Researcher: The target is NAD(P)H-hydrate epimerase from Alkalibacterium: MSLSVSAKEMKAIDECTIHTIGIPSLVLMERAALGIVEALLSDMTFKQPIILCGPGNNGGDGLAIGRILYLMGYEVTLCLIGPPDKWTDQTQVQHQIATNLKLSVLDDVPDNMNEGYDIVIDALFGIGLDREVESPFKEVIERINQFKGPVVSVDIPSGLSADTGRRFNTAVIANRTYTIGFNKQGFEQLSAKALTGKVTIIDIGYPPEKMIKHFLESREKNE

The starting minibinder is: MSESAIRRLDRIASVLEELFKKIQKSGLSEKGAEFLKKFKNPEDFEKLSKDELLDLIDELDEI

Predicted starting complex, target first:
């Protein structure tokens, strides 16, 4: 049985994997992006994806996904919402990679997503969201929810609590969610299914469940 | 409305119906009983918008 985790537990697993075990953050991000692309191409058919990225690491995952699809020949549109001073280091790296490849990254959402795109990939927020969604992200989520085609969320439907399975104030309504590493505690709630659609857990190389419990217990002891 | 958008709406309605039926069978709380006075059948939800359905789901989660 896979482990269902809280946001705090997921953060601890990630920090332990990166800083204690030593698998670099960008390596984990590349594995997440590759795993999601593989699952997405197995599950769906599209040619013109639009990927909506926030400034955090969920957005970095989105940029990496977009880059991989672009190099495979897809007609990718990338949007990175939020000022550059709010981007995480990993997201800044992924943005620079896209720029080096001449893959345009827009700073806003096109006026009418129902014309010109055959899938929306939501990469605005993952486990890091802990409060109500504010503008401009609130309006982006509302735009996603008016999209007529398929909607896929990276890690968590943006606006959904990983812990409770409730919307903070608004959340993306996805056809599928590709959740990274472990199932989220909130996804066990019946009400969360209204927002997640079908959930697929993407293995990105975190340690086995038994070892993770050991690391989590050790951290609590040494704190 | 495309197939994907219809599937999202149908799933929201299905989740609400399942939550509603659980409250009908269990009588979980005083708030649950008050909700059932207002909504007696799953058919009562058919006229509601997507946002209204999600608001009801949020309400039922608080119960």
């Amino acid at each position: 049985m896979s482990l269902s985790v809280s946001a705090k537990e997921m953060k601890a697993i990630d920090e332990c994997t990166i800083h204690t075990i030593g698998i670099p953050s960008l390596v984990l991000m590349e594995r997440a992006a590759l795993g999601i692309v593989e699952a997405l191409l197995s599950d769906m058919t599209f040619k013109q994806p639009i990927i909506l990225c926030g400034p955090g690491n969920n957005g970095g995952d989105g940029l990496a996904i977009g880059r991989i699809l672009y190099l495979m020949g897809y007609e990718v549109t990338l949007c990175l919402i939020g000022p550059p001073d709010k981007w995480t280091d990993q997201t800044q790296v992924q943005h620079q990679i896209a720029t080096n490849l001449k893959l345009s990254v827009l700073d806003d959402v096109p006026d009418n997503m129902n014309e010109g795109y055959d899938i929306v990939i939501d990469a605005l927020f993952g486990i890091g969201l802990d409060r109500e969604v504010e503008s401009p992200f609130k309006e982006v989520i509302e735009r996603i929810n008016q999209f007529k085609g398929p909607v896929v969320s990276v890690d968590i439907p943006s606006g959904l609590s990983a812990d409770t399975g409730r919307r903070f104030n608004t959340a993306v309504i996805a056809n599928r969610t590709y959740t990274i590493g472990f199932n989220k505690q909130g996804f066990e709630q019946l009400s969360a299914k209204a927002l997640t659609g079908k959930v697929t857990i993407i293995d990105i190389g975190y340690p086995p469940e038994k070892m993770i419990k050991h690391f989590l217990e050790s951290r609590e002891k040494n704190e | 409305m495309s197939e994907s958008a219809i599937r999202r709406l149908d799933r929201i309605a299905s989740v609400l119906e399942e939550l509603f039926k659980k409250i009908q069978k269990s009588g979980l709380s005083e708030k649950g009983a008050e909700f059932l006075k207002k909504f007696k059948n799953p058919e009562d939800f058919e006229k509601l918008s997507k946002d209204e359905l999600l608001d009801l789901i949020d309400e039922l989660d608080e119960i």

Modeller: All structures and binding effects here come from computation, not from measurement.

Researcher: The first round changes the binder's opening loop and helices 1 and 4 with S2->P/R11->K/I12->V/E62->D. What happens?

Modeller: It scores far below the starting design, which remains the incumbent, our best so far. Originally, binder S2 and R11 hydrogen-bond to the target's backbone, I12 rests against target I173, and E62 forms a salt bridge with target R166. The mutant cannot be placed reliably on the target, so its contacts are unknown and no single mutation can be blamed.

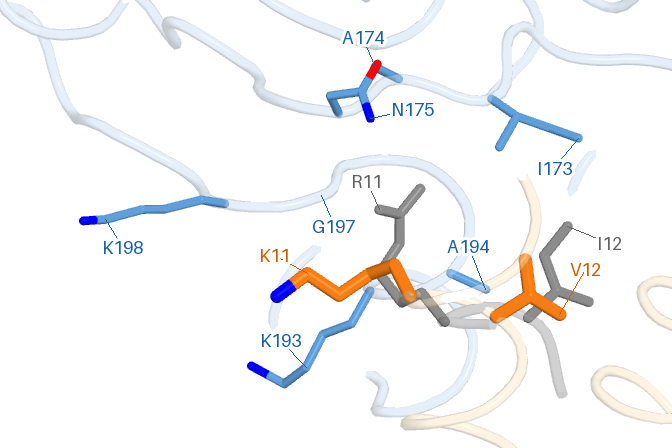
R11->K and I12->V, with old side chains in gray and new ones in orange, near target I173, A174, K193 and A194 in blue. Here and below, any dashes link polar atoms that lie close in one sampled model; the text goes by what most predictions agree on, which may be fewer bonds.

Researcher: What does D58->F do in helix 4?

Modeller: It is predicted to diminish binding and is dropped. The aspartate's salt bridge with target R167 gives way to a ring lying against target R166, R167, S191 and L195, plus a backbone hydrogen bond to R166. Elsewhere, binder R11 loses its bonds to the target's backbone. The new packing may not repay the lost charge pairing in this setting, though the cause is uncertain.

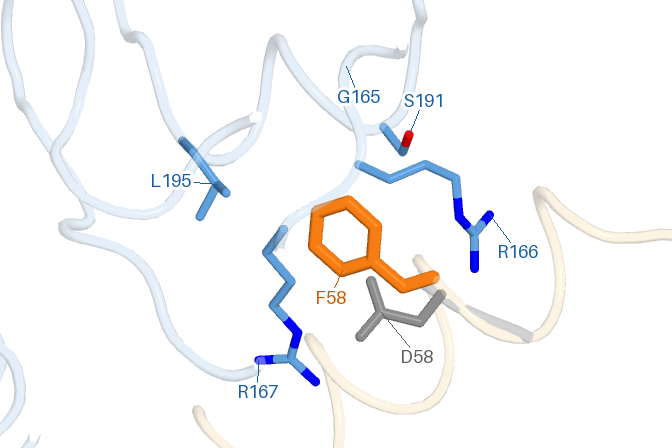
D58->F beside target R166, R167, S191 and L195.

Researcher: And R7->E, in helix 1?

Modeller: The modelled interface improves, making this the incumbent. The arginine only grazes target N175, whereas the glutamate hydrogen-bonds to it. A carboxylate is a good acceptor for an asparagine's amide, which plausibly explains the gain, even as binder S2 and D61 lose some packing.

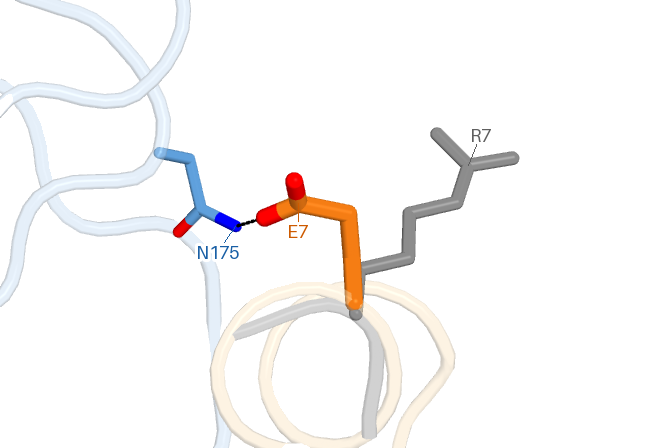
R7->E next to target N175.

Researcher: How does S4->A/A5->E/D58->F/D61->Q fare, across helices 1 and 4?

Modeller: Predicted affinity is higher, and all four mutations carry forward. Binder position 4 still sits against target G149 and P150, and position 5 against target K148. F58 again trades the salt bridge for broad packing, while Q61 keeps the hydrogen bond to target S191 and now also nestles against it. Since F58 alone scores below its parent, its companions appear to matter, but this round cannot say which.

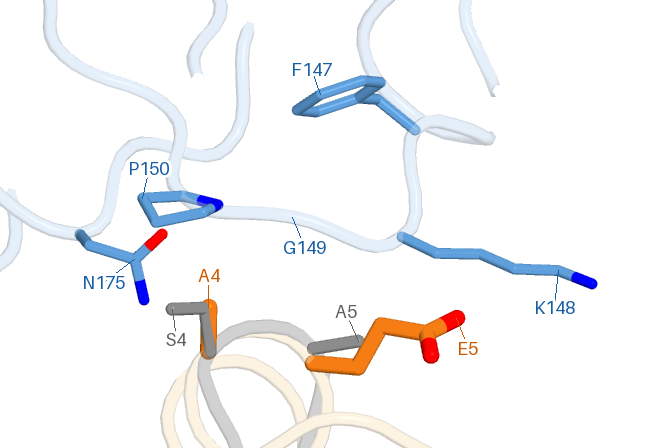
S4->A and A5->E with target K148, G149, P150 and N175.

Researcher: What comes of E5->D/E7->I/E18->Y/E62->D?

Modeller: The modelled interaction gets weaker, so the incumbent stays. In helix 1, the shorter D5 hardly reaches target K148, and the nonpolar I7 gives up the hydrogen bond to target N175. Binder Y18 and D62 preserve the contacts with target L190 and R166, respectively. That makes positions 5 and 7 the likelier causes, though neither is isolated.

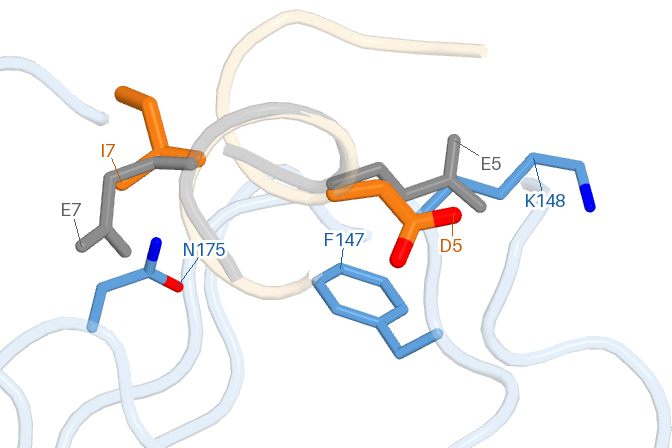
E5->D and E7->I near target F147, K148 and N175.

Researcher: What about S2->T in the opening loop?

Modeller: Predicted affinity is about the same, and serine stays. Both side chains carry a hydroxyl, and both residues hydrogen-bond to the backbone of target K148. Threonine adds packing against that lysine, with no evident benefit.

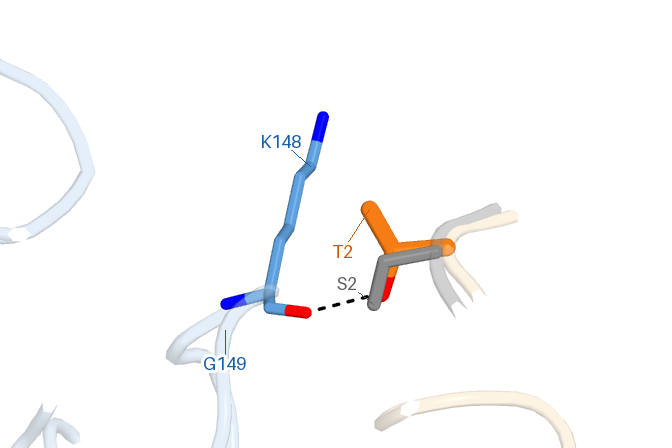
S2->T alongside target K148 and G149.

Researcher: Where does A4->M/K22->E/F58->Y/Q61->F land?

Modeller: It scores below the incumbent and is set aside. Binder M4 adds packing against target N175, position 22 stays at the fringe of target L190, and Y58 adds hydrogen bonds to the backbone of target G165 and S191. F61 covers more surface but forfeits glutamine's hydrogen bond to S191. A nonpolar ring may suit that polar patch poorly, although the other mutations could contribute.

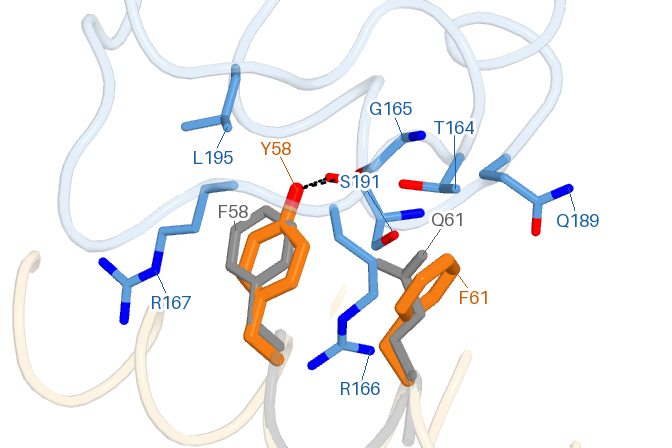
F58->Y and Q61->F among target G165, R166, R167, Q189, S191 and L195.

Researcher: What is the effect of V15->A in helix 1?

Modeller: The modelled interface deteriorates, so valine is retained. Its branched side chain reaches target L190, K193 and A194, while alanine reaches only L190. With no other contacts changing, the likely cost is lost nonpolar packing against this target helix.

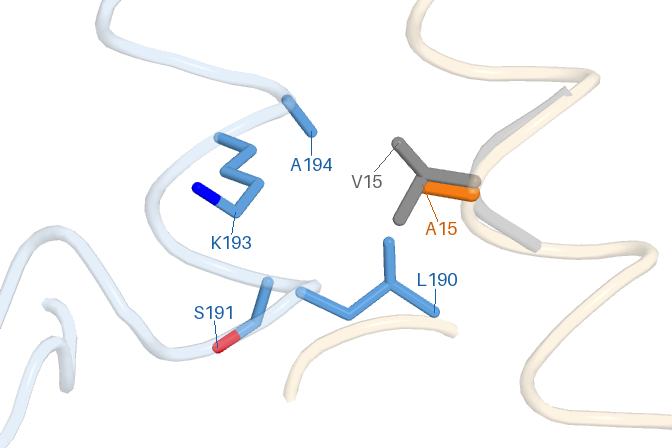
V15->A facing target L190, K193 and A194.

Researcher: And E62->D by itself, in helix 4?

Modeller: It scores about level with the incumbent, which keeps glutamate. The shorter aspartate loses the salt bridge to target R166 and finds no lasting replacement. That pairing seems to contribute little, as is common for salt bridges exposed to water.

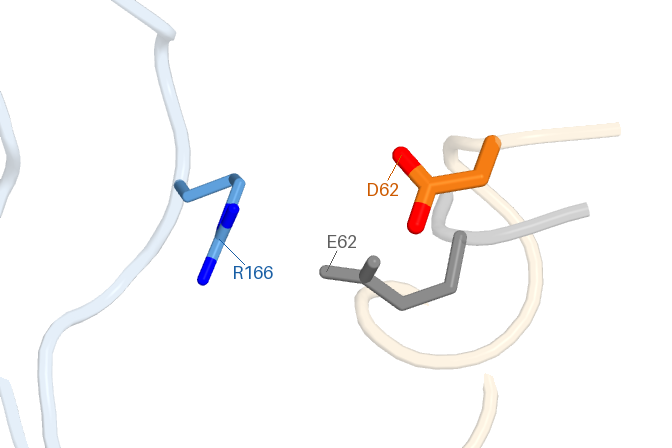
E62->D shown with target R166.

Researcher: What happens with L53->A/I57->V, also in helix 4?

Modeller: The pair is predicted to boost binding and joins the incumbent. Binder position 53 has no persistent contact with the target before or after, and V57 leans on target S191 just as isoleucine does. Binder V15 even loses its contact with target K193. The contacts do not explain this gain, and neither mutation can take the credit alone.

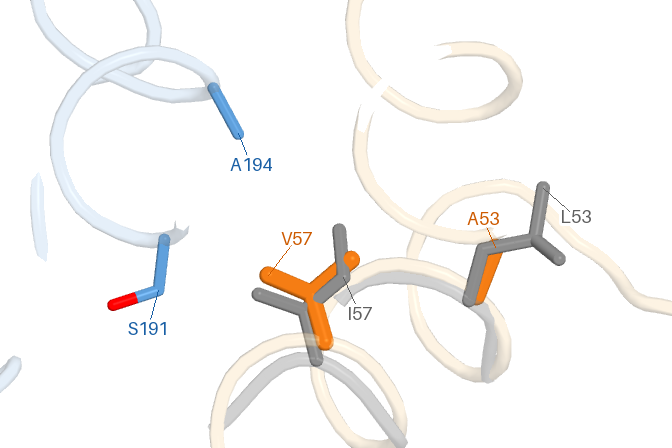
I57->V and L53->A with target S191 and A194.

Researcher: How does Q61->W do, further along that helix?

Modeller: Predicted affinity is lower, and glutamine stays. In the current incumbent, Q61 hydrogen-bonds to target Q189 and to both the side chain and backbone of target S191. Tryptophan keeps a bond to Q189 and spreads onto target T164 and R166, but loses the bonds to S191. Binder R11 also loses some backbone bonds. As with F61, extra ring surface seems a poor substitute for polar contact with S191.

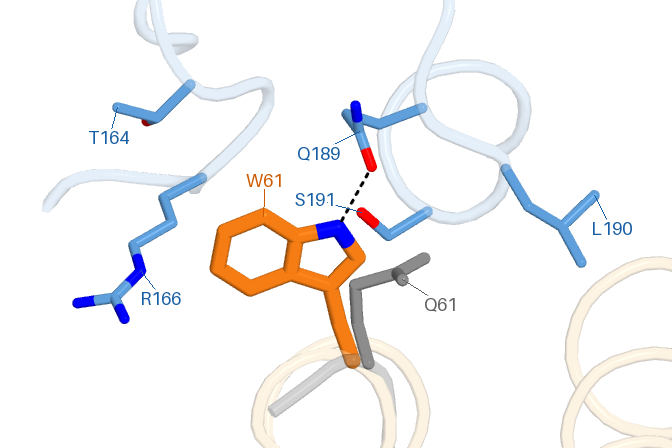
Q61->W amid target T164, R166, Q189 and S191.

Researcher: What follows from S2->L/E5->D/R11->M/E18->P, in the opening loop and helix 1?

Modeller: The modelled interaction gets much weaker, and none is kept. Binder L2 loses the hydrogen bond to target K148, although D5 gains a salt bridge there. M11 gives up arginine's bonds to the target's backbone, and binder I12 slips off target I173. P18 still touches target L190, but proline lacks the backbone NH that a helix relies on, so distortion of helix 1 is one possible cause.

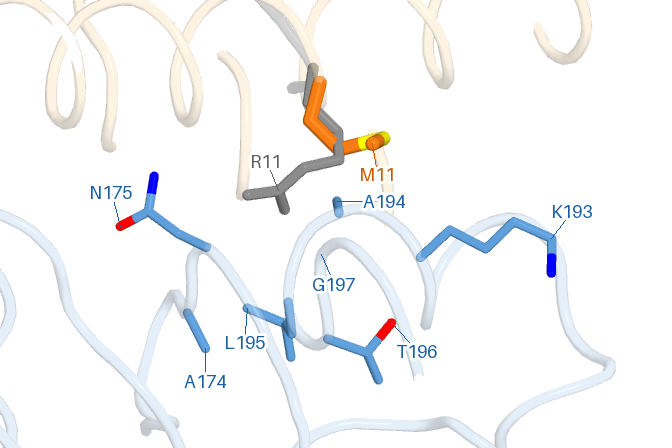
R11->M near target A174, K193, A194 and G197.

Researcher: What does R11->T do on its own?

Modeller: The modelled interaction is essentially unchanged, and the incumbent keeps arginine. R11 hydrogen-bonds to the backbone of target A174, K193 and A194, whereas threonine simply rests against K193. Binder R8 and V15 pick up packing on target A174 and K193, which may compensate. Losing the R11 bonds is therefore a doubtful explanation for the earlier setbacks.

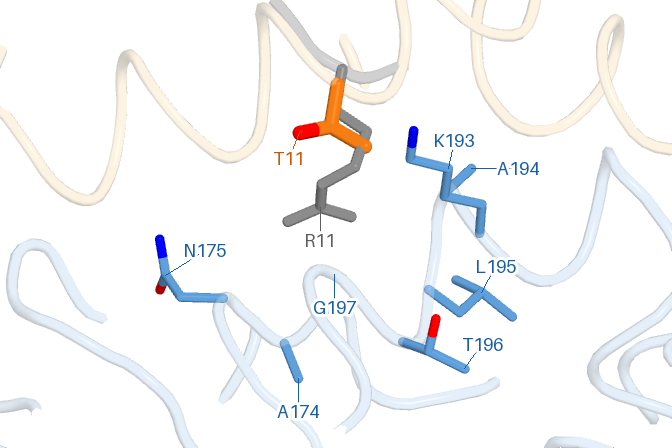
R11->T beside target A174, K193, A194 and G197.

Researcher: And D51->F in helix 4?

Modeller: Predicted affinity holds roughly steady, so it is not adopted. The aspartate has no stable partner on the target, while the ring reaches target N145. Setting a nonpolar group against this polar residue apparently earns little.

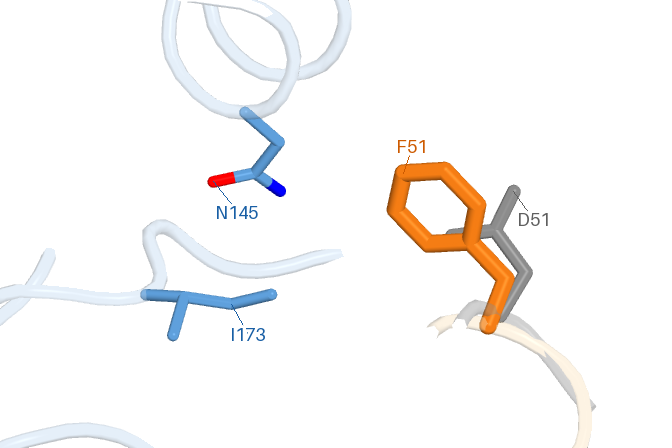
D51->F with target N145 and I173.

Researcher: How does I23->A/D44->E/F58->D/Q61->E compare?

Modeller: It scores far below the incumbent and is discarded. Binder positions 23 and 44, in helices 1 and 3, make no sustained target contact either way. D58 recovers the salt bridge with target R167 but surrenders the ring's packing, and E61 loses the hydrogen bonds to target Q189 and S191, while its backbone bonds to target R166. These losses probably matter, though A23 could also affect the binder's own fold.

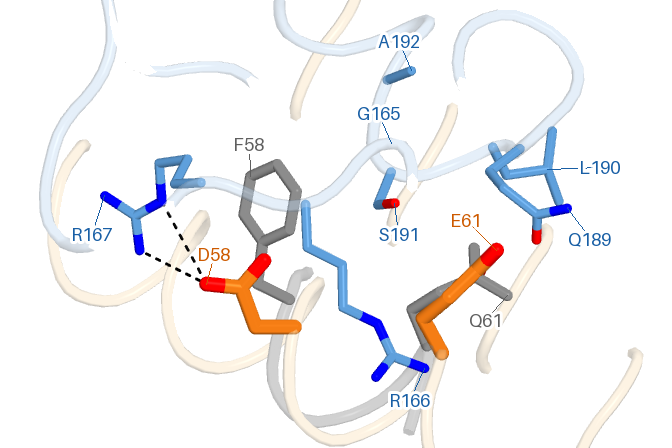
Q61->E and F58->D near target R166, R167, Q189 and S191.

Researcher: What does S2->T do on the present incumbent?

Modeller: The two designs score about the same, and serine again remains. Threonine preserves the loop's hydrogen bond to the backbone of target K148 and adds the same packing as before. Its extra methyl group looks dispensable in both backgrounds.

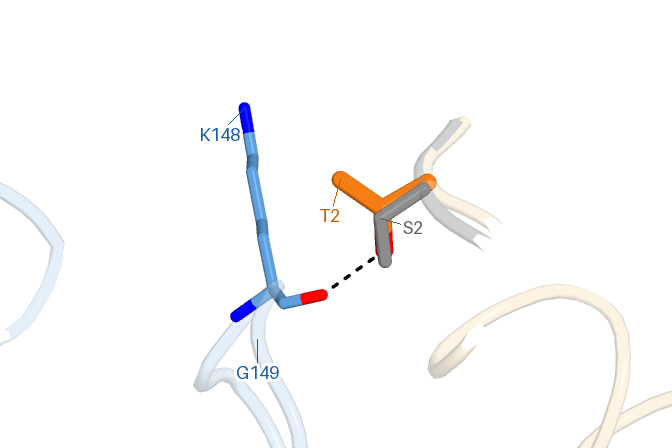
S2->T next to target K148 and G149.

Researcher: What about V15->S/V57->E, in helices 1 and 4?

Modeller: The pair is predicted to diminish binding sharply, so both valines stay. In the incumbent, V15 lies against target L190 and A194, and V57 against target S191. The mutant has no dependable bound arrangement from which to read contacts. Polar side chains are costly to strip of water and may disrupt this packing, but their separate effects are unknown.

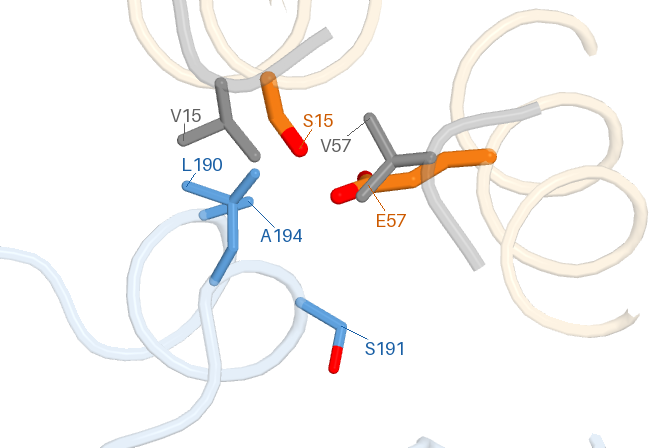
V15->S and V57->E with target L190, S191 and A194.

Researcher: And A4->G/S14->A/F58->D/Q61->D, in the same two helices?

Modeller: The modelled interface deteriorates greatly, leaving the incumbent in place. Binder G4 keeps its backbone bond to target N175 but loses packing on target G149 and P150, while position 14 stays out of contact. D58 and D61 form salt bridges with target R167 and R166, and D61 still bonds to target S191, but the ring's packing and the bond to target Q189 disappear. Charge pairing seems unable to cover these losses, and glycine may also loosen the helix.

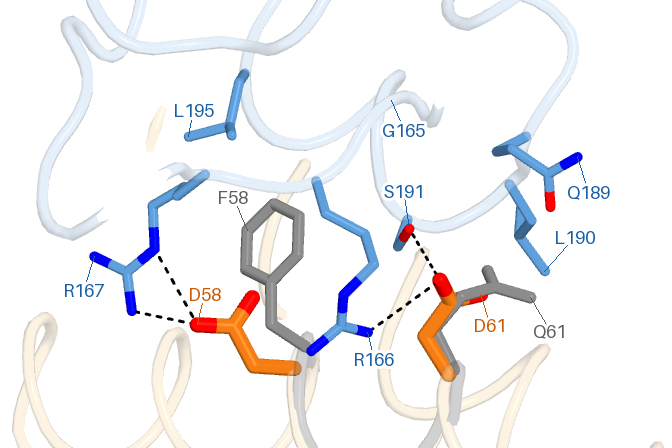
Q61->D and F58->D among target R166, R167, Q189, S191 and L195.

Researcher: Which design is best overall?

Modeller: The incumbent from round ten, carrying S4->A/A5->E/R7->E/L53->A/I57->V/D58->F/D61->Q. It scores far above the starting design, and its interface is predicted with confidence. Its sequence is: MSEAEIERLDRIASVLEELFKKIQKSGLSEKGAEFLKKFKNPEDFEKLSKDEALDLVFELQEI

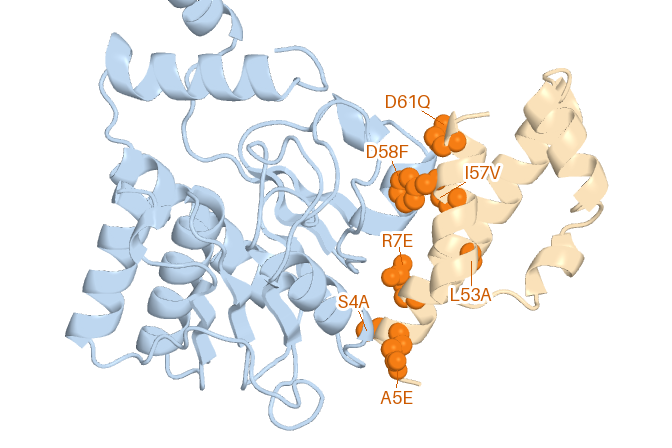
The whole final complex, with the target in pale blue, the binder in pale orange and side chains that differ from the start as orange spheres.

Researcher: So what does this target want from a binder?

Modeller: The predictions favor compact packing and well-placed hydrogen bonds from helices 1 and 4. On helix 1, the clearest preferences are an acceptor such as glutamate at position 7, for target N175, and valine rather than alanine at 15, for target L190 and A194. Binder R8 hydrogen-bonds to target F147, G149 and N175, and binder L54 lies against target I173 and L195, but neither is ever varied.

On helix 4, they favor phenylalanine at 58, across target R166, R167, S191 and L195, together with a neutral amide at 61 for target Q189 and S191. The support for that ring comes only from combinations. The smaller A53 and V57 are likewise favored as a pair. Threonine at 2 or 11, phenylalanine at 51 and aspartate at 62 each make little difference.

The predictions argue against bulky aromatics at 61 and, on the evidence of combined mutations, against polar residues at 15 and 57, proline or glycine within helix 1, and acids at both 58 and 61, however inviting the target's nearby arginines look.